# Reshaping a minibinder's interface with YabP

A phenylalanine near the C-terminus of sporulation protein YabP, from Eubacteriales, was the landmark of this binding site. It sat with several leucines on a helix, beside strands carrying both hydrophobic and charged side chains.

Target sequence: MVEERLKDQNISLQGRAKITVTGVSDVDSFDEHTVVLYTILGILTIKGGDLHINKLNVETGDICIEGEIDSLAYSEAQSTKKAAGSLLARLFQ

Starting 64-residue minibinder: SYEIVREAESTISETERRGYFKAARRLRNSLEKYKRLPPGKSKRSAMLILSFLIEKIMRYLANN

In silico complex, binder last:
């Protein structure tokens, strides 16, 4: 029997210009063309152009990104806690 | 049973705790540098990410 608790994550994509994602655990990397997020449902990669963050909330794990959005893709989180390749690791150089 | 006694808590080491505190401090220093830049989307994005990471670290430290 599947547990009744589905992991609650929502994505709202508006006009391929604004995307809101809930359930974000961490930001792995961010630039104008690619955003990689760790989420409760795996790694979410958002590709596009002129991508910028409009809102980011630690308590809810909400992020709002604006720009030109080309694609969204989920992948499984690697067993590597490769935080070393994340924005956090780059800031510690 | 013996394992009920072991449900209590998990905490991080003092070395790890100090490491996380130093990480937050470095992020705050970076945040201050970004505050001095002229307004723009890239500045806003960087400041939001830095603020997010600092808050995550501080919440983690408060809970562990």
């Amino acid at each position: 029997m599947v547990e009744e608790r589905l992991k609650d994550q929502n994505i709202s994509l508006q006009g391929r210009a604004k995307i809101t994602v809930t359930g974000v655990s961490d930001v792995d990397s961010f630039d104008e063309h690619t955003v990689v997020l760790y989420t409760i449902l795996g790694i979410l990669t958002i590709k596009g152009g002129d991508l910028h963050i409009n809102k980011l909330n630690v308590e809810t794990g909400d992020i709002c990104i604006e720009g030109e959005i080309d694609s969204l893709a989920y992948s499984e989180a690697q067993s590597t806690k490769k935080a070393a390749g994340s924005l956090l690791a780059r800031l510690f150089q | 049973s013996y394992e009920i006694v072991r449900e209590a808590e998990s905490t991080i080491s003092e070395t790890e705790r100090r490491g996380y505190f130093k990480a937050a401090r470095r992020l705050r220093n970076s945040l201050e540098k970004y505050k001095r830049l002229p307004p723009g989307k890239s500045k806003r994005s960087a400041m939001l990410i830095l603020s997010f990471l600092i808050e995550k670290i501080m919440r983690y430290l408060a809970n562990n």

All structures and binding changes here were computed, and none was measured in the lab. Every swap was made in the binder, and each candidate was built on the running best and compared with it.

## Candidate 1

Leucine 27 to alanine, leucine 48 to valine and phenylalanine 52 to tyrosine came first. Leu27, on helix 2, had touched target Leu91 and Phe92. On helix 3, Leu48 had met target Ile53 and Asn54, and Phe52 target Asp26, Val27, Leu56 and Val58.

The predicted effect was about neutral, so the starting design stayed. Ala27 lost its contacts and Val48 lay against target Ile53, Lys55 and Leu56, while Tyr52 hydrogen-bonded to target Asp26. Gains and losses may have cancelled.

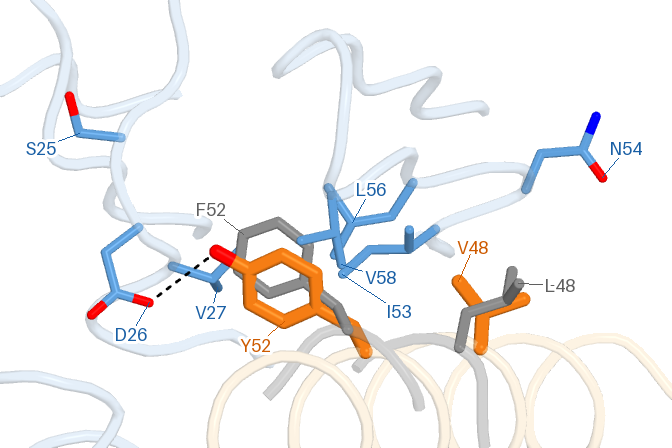
Phenylalanine 52 to tyrosine and leucine 48 to valine, with old side chains gray, new ones orange, and target residues including Asp26 and Ile53 blue. These views use one predicted model apiece and draw its polar contacts as dashes; the text follows the consensus of the predictions, so the two can differ.

## Candidate 2

Helix 3 took leucine 53 to phenylalanine, glutamate 55 to leucine and lysine 56 to histidine. Leu53 had only grazed the target. Glu55 and Lys56 had touched target Val58, with Lys56 also bonding to the target's Ser25 backbone.

The set was predicted to weaken binding greatly. No reliable pose emerged, leaving the cause open.

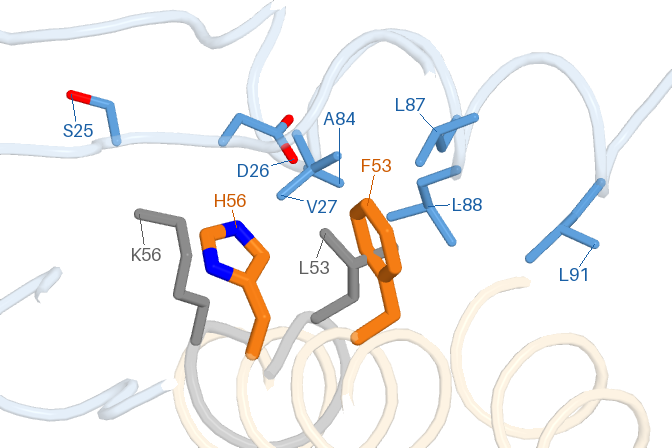
Leucine 53 to phenylalanine and lysine 56 to histidine, with target Ser25, Asp26 and Leu88.

## Candidate 3

The swaps were arginine 26 to aspartate, serine 45 to glutamate, leucine 48 to phenylalanine and leucine 50 to phenylalanine. Arg26 had rested on target Phe92, and Leu50 had brushed target Leu91. Ser45 had hydrogen-bonded to the backbone of target Ile53, a residue Leu48 also touched.

The predicted effect was strongly negative, and the binder's placement was uncertain. Larger side chains may have crowded the target's strands.

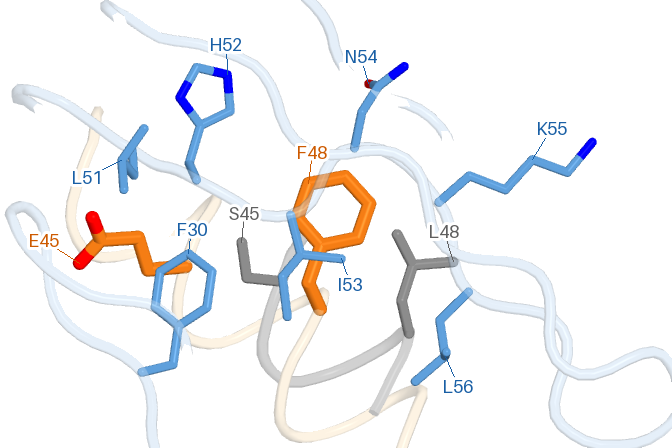
Leucine 48 to phenylalanine and serine 45 to glutamate, with target Phe30, Ile53 and Asn54.

## Candidate 4

Leucine 27 to tyrosine, serine 45 to aspartate, leucine 53 to glutamine and glutamate 55 to aspartate altered residues that had met target Leu91, Phe92, Ile53 and Val58.

This candidate was predicted to bind far more weakly and had no dependable pose. Added polarity beside hydrophobic target residues was one possible cause.

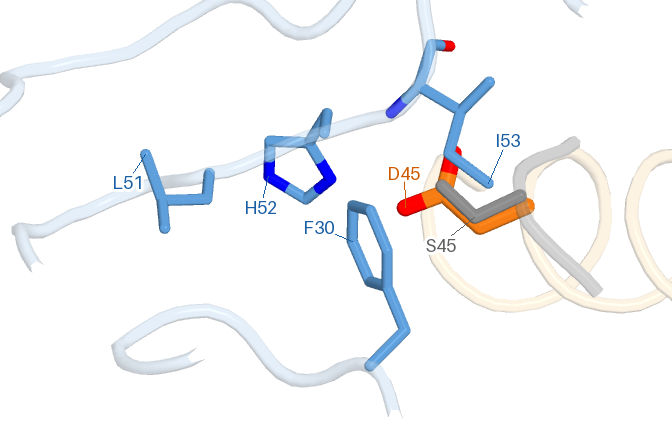
Serine 45 to aspartate, with target Phe30, His52 and Ile53.

## Candidate 5

Serine 42 to tyrosine, serine 45 to phenylalanine and leucine 48 to isoleucine changed the stretch of helix 3 that had faced target His52, Ile53 and Asn54.

Together they were predicted to impair binding severely. The complex was poorly defined, perhaps because two rings could not fit where serines had been.

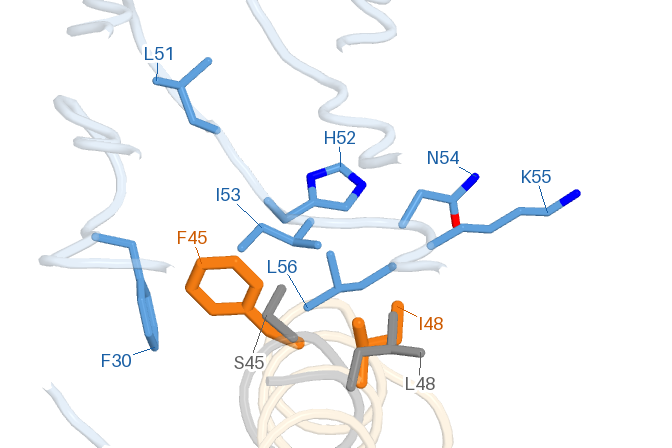
Leucine 48 to isoleucine and serine 45 to phenylalanine, with target Phe30, His52 and Ile53.

## Candidate 6

Serine 45 to alanine was tried alone, removing the hydroxyl from the residue that had bonded to the target's Ile53 backbone.

It was predicted to strengthen binding greatly and became the running best. Ala45 nestled against target Phe30 and Ile53, and the pose shifted. Binder Lys22 reached target Leu91, while binder Arg26 gained a salt bridge to target Asp26 and a hydrogen bond to the target's Val27 backbone. Some contacts went, including binder Lys56's bond to target Ser25. A small nonpolar side chain probably suited this hydrophobic spot better, letting helix 2 engage more fully.

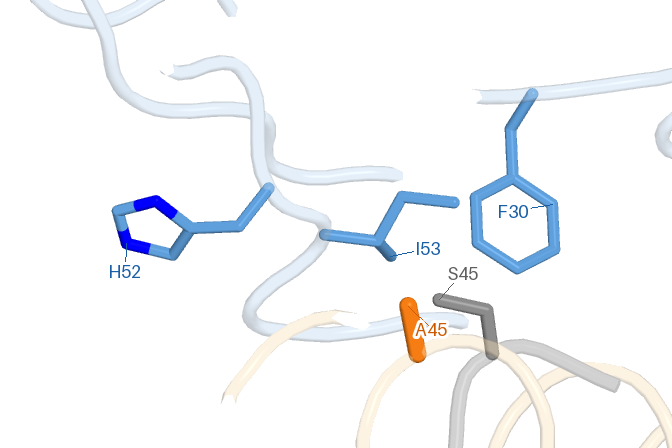
Serine 45 to alanine, with target Phe30, His52 and Ile53.

## Candidate 7

Next came glutamate 55 to tyrosine, lysine 56 to tyrosine and tyrosine 60 to methionine. Glu55 had touched target Val58, Lys56 target Val58 and Leu87, and Tyr60 target Leu88 and Phe92.

The combination was predicted to be very harmful. Without a trustworthy pose, crowding near target Val58 and loss of the ring at binder position 60 were only guesses at why.

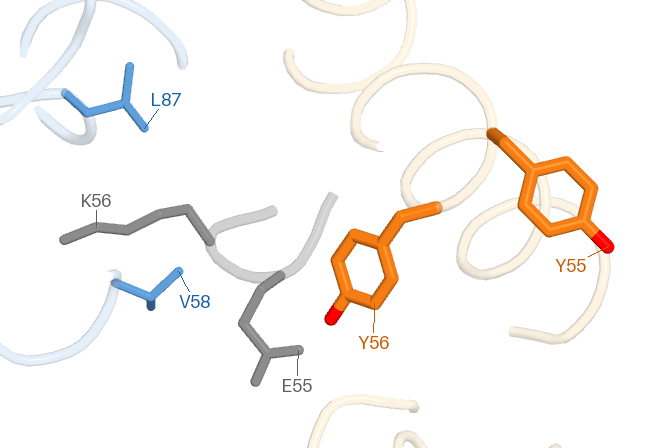
Glutamate 55 to tyrosine and lysine 56 to tyrosine, overlaid on the earlier pose with target Val58 and Leu87.

## Candidate 8

This candidate combined asparagine 29 to arginine, lysine 33 to arginine, serine 42 to threonine and tyrosine 60 to phenylalanine. Asn29 had lacked a steady partner, Lys33 had bonded to the backbone of target Phe30, and Ser42 had grazed that residue. Tyr60 had lain against target Leu88 and Phe92.

The predicted effect was positive, and all four were carried forward. Arg29 formed a salt bridge and a backbone hydrogen bond with target Asp28. Arg33 kept the bond to target Phe30, Thr42 settled against that residue, and Phe60 stayed on target Phe92. Binder Arg44 lost its bond to target Asn54. The new charge pair plausibly helped, though no swap was isolated.

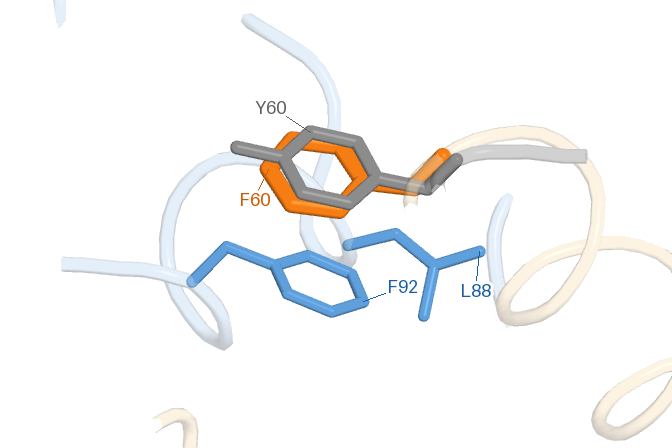
Tyrosine 60 to phenylalanine, with target Leu88 and Phe92.

## Candidate 9

Arginine 29 to asparagine and alanine 45 to serine accompanied methionine 58 to lysine. Arg29 had paired with target Asp28, Ala45 had touched target Phe30 and Ile53, and Met58 had made no lasting contact.

The trio was predicted to weaken binding sharply. Asn29 and Lys58 had no steady partners, and Ser45 regained its backbone bond to target Ile53. The pose moved, separating binder Arg26 from target Asp26 and Val27. Losing salt bridges to both target aspartates probably contributed.

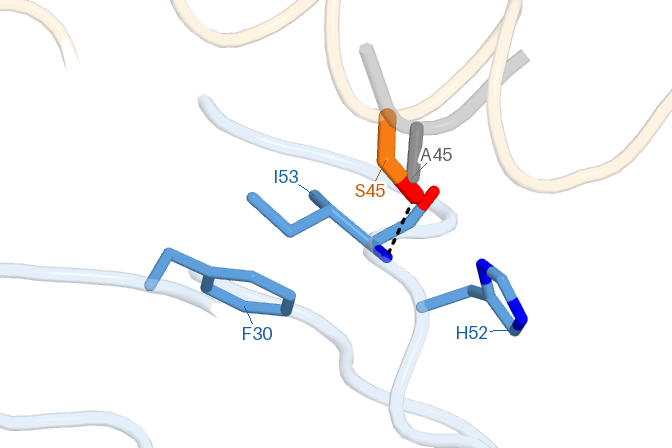
Alanine 45 to serine, with target Phe30, His52 and Ile53.

## Candidate 10

The swaps were arginine 26 to lysine, alanine 45 to leucine, isoleucine 49 to phenylalanine and lysine 56 to methionine. Arg26 had held target Asp26, Val27 and Leu91. Ala45 and Ile49 had shared target Phe30 and Ile53, and Lys56 had touched target Val58 and Leu88.

This version was predicted to bind much more weakly and could not be placed reliably. The extra bulk may have overfilled the space around target Phe30.

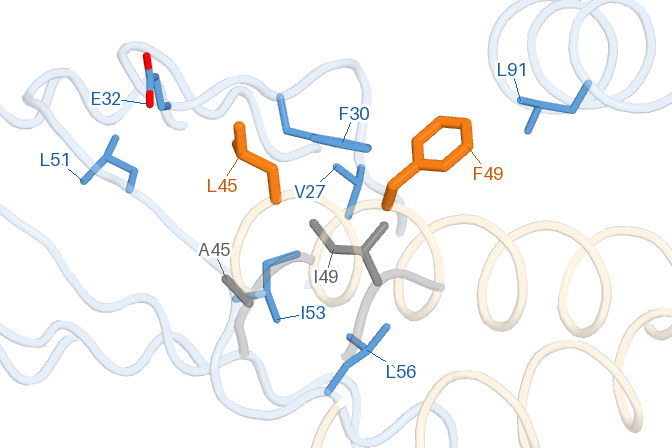
Isoleucine 49 to phenylalanine and alanine 45 to leucine, with target Val27, Phe30 and Ile53.

## Candidate 11

Tyrosine 20 to leucine, in a loop, joined lysine 56 to histidine and phenylalanine 60 to glutamine. Both rings had rested on target Phe92, and Lys56 on target Val58 and Leu88.

The predicted effect was heavily negative, with no clear binding arrangement. Stripping aromatic neighbours from target Phe92 was a possible reason.

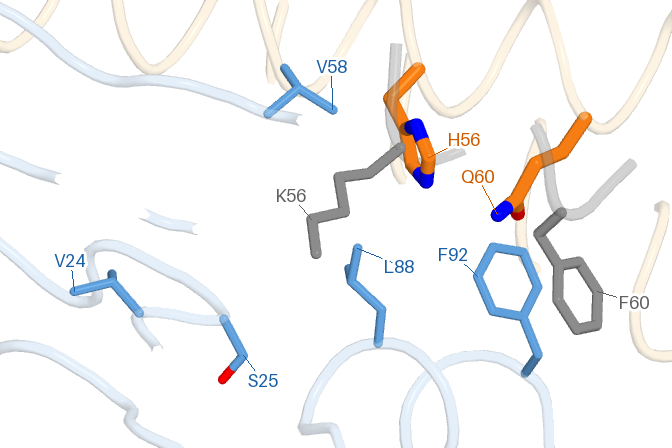
Lysine 56 to histidine and phenylalanine 60 to glutamine, overlaid on the earlier pose with target Val58, Leu88 and Phe92.

## Candidate 12

Alanine 45 to serine was made by itself, at the contact with target Phe30 and Ile53.

That one hydroxyl was predicted to impair binding greatly. Ser45 bonded to the target's Ile53 backbone and binder Arg44 to target Asn54. However, the shifted pose cost binder Lys22 its contact with target Leu91, and binder Arg26 its bonds to target Asp26 and Val27. This mirrored candidate 6, suggesting that an attractive local hydrogen bond favored a poorer overall fit.

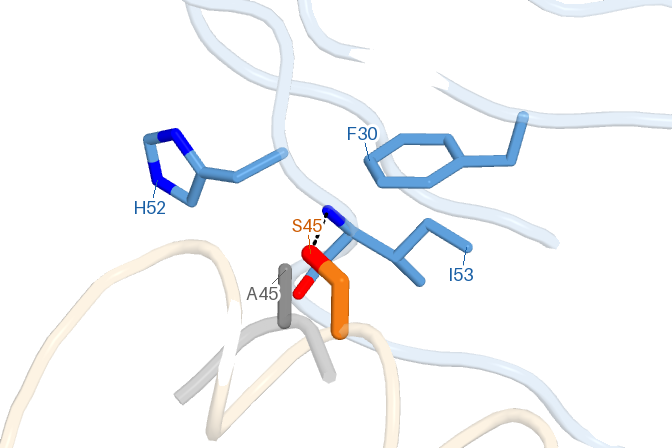
Alanine 45 to serine, beside target Phe30, His52 and Ile53.

## Candidate 13

Lysine 22 to tyrosine, lysine 41 to arginine and phenylalanine 60 to tyrosine changed residues that had touched target Leu91, His52 and Phe92, respectively.

The set was predicted to be very harmful, and no credible pose remained to explain it. Earlier designs had accommodated Tyr60, which cast some suspicion on the other two swaps.

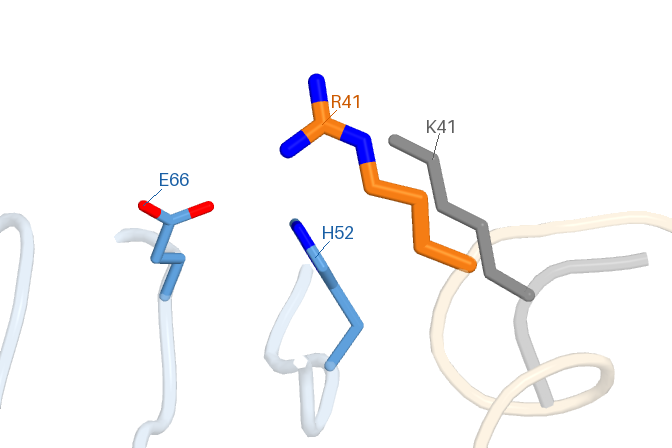
Lysine 41 to arginine, overlaid on the earlier pose with target His52 and Glu66.

## Candidate 14

This one made tyrosine 20 to lysine, arginine 33 to glutamate, phenylalanine 52 to glycine and isoleucine 57 to leucine. Tyr20 and Ile57 had touched target Phe92, and Arg33 had bonded to target Phe30. Phe52 had covered target Ser25, Leu56, Asn57 and Val58.

It was predicted to bind far more weakly. Leu57 still met target Phe92, but Lys20 and Glu33 had no steady partners, and Gly52 only skimmed target Val58. Losses across several patches probably added up.

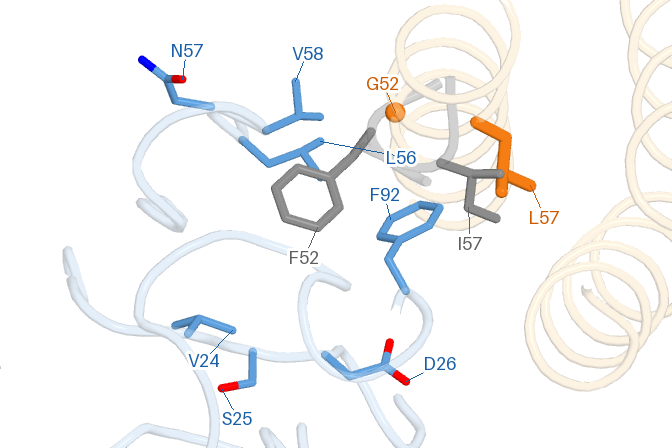
Phenylalanine 52 to glycine and isoleucine 57 to leucine, with target Leu56, Val58 and Phe92.

## Candidate 15

The swaps were lysine 22 to phenylalanine, leucine 48 to tryptophan, isoleucine 57 to methionine and arginine 59 to tyrosine. The first three had touched target Leu91, Ile53 and Phe92, respectively, and Arg59 had formed a salt bridge with target Glu59.

The predicted effect was strongly negative, and the pose was unresolved. Tryptophan may have been too large against the strand.

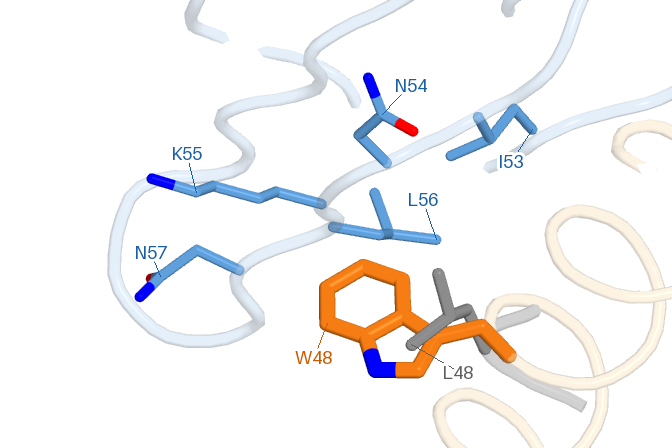
Leucine 48 to tryptophan, overlaid on the earlier pose with target Ile53 and Asn54.

## Candidate 16

Arginine 26 to glycine, arginine 33 to serine and lysine 41 to leucine replaced three basic residues, whose target partners had included Asp26, Phe30 and His52, respectively.

These were predicted to weaken binding severely, leaving no convincing pose. Removing the arginines' polar contacts probably mattered, and glycine may also have loosened helix 2.

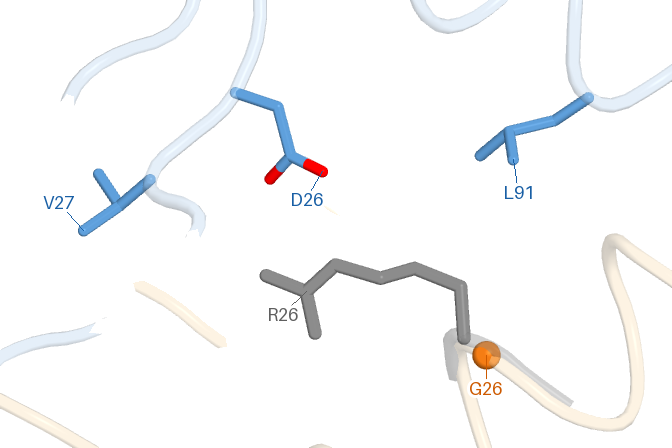
Arginine 26 to glycine, overlaid on the earlier pose with target Asp26, Val27 and Leu91.

## Candidate 17

Arginine 44 to threonine, phenylalanine 52 to tyrosine and arginine 59 to proline all fell on helix 3. Arg44 had lacked a steady contact, Phe52 had covered target Ser25 and Leu56 through Val58, and Arg59 had paired with target Glu59.

The combination was predicted to improve binding and became the running best. Tyr52 kept the ring's contacts and added a hydrogen bond to the target's Ser25 backbone, while Thr44 and Pro59 had no steady partners. Binder Lys56 bonded to the target's Val58 backbone, and binder Ile57 reached target Leu91. These gains may have outweighed the lost salt bridge, but tyrosine, also present in the neutral candidate 1, was never tested alone.

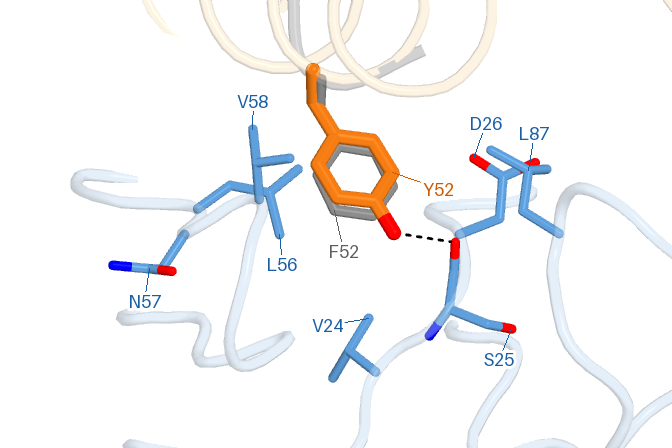
Phenylalanine 52 to tyrosine, with target Ser25, Leu56, Asn57 and Val58.

## What this target wants

Candidate 17 was the best overall, retaining the swaps from candidates 6 and 8, and was predicted to bind far more tightly than the start.

Final sequence: SYEIVREAESTISETERRGYFKAARRLRRSLERYKRLPPGKTKTAAMLILSYLIEKIMPFLANN

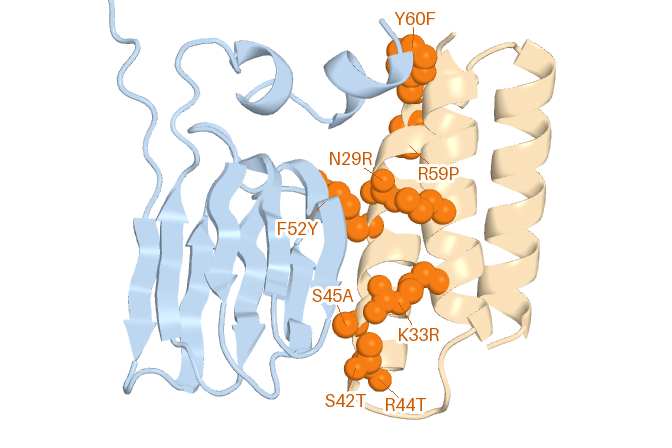
The final complex, with the target pale blue, the binder pale orange, and side chains that differ from the start as orange spheres.

The predictions most clearly favored alanine at binder position 45, against target Phe30 and Ile53, with the binder's aliphatic Leu48 and Ile49 alongside. The other preferences rested on grouped swaps and modelled contacts. On helix 2, they favored arginines at 26, 29 and 33 to meet target Asp26, Asp28 and the nearby backbone. They also favored an aromatic ring at binder position 52 over target Leu56 and Val58, with lysine at binder position 56. Around target Phe92, they favored hydrophobic cover from binder Tyr20, Ala23, Ile57 and Phe60.

The clearest thing to avoid was serine at binder position 45, despite its hydrogen bond. The predictions also disfavored combinations that put acidic or bulky residues there, placed rings at 48 or 49, replaced Lys56 or removed the helix 2 arginines.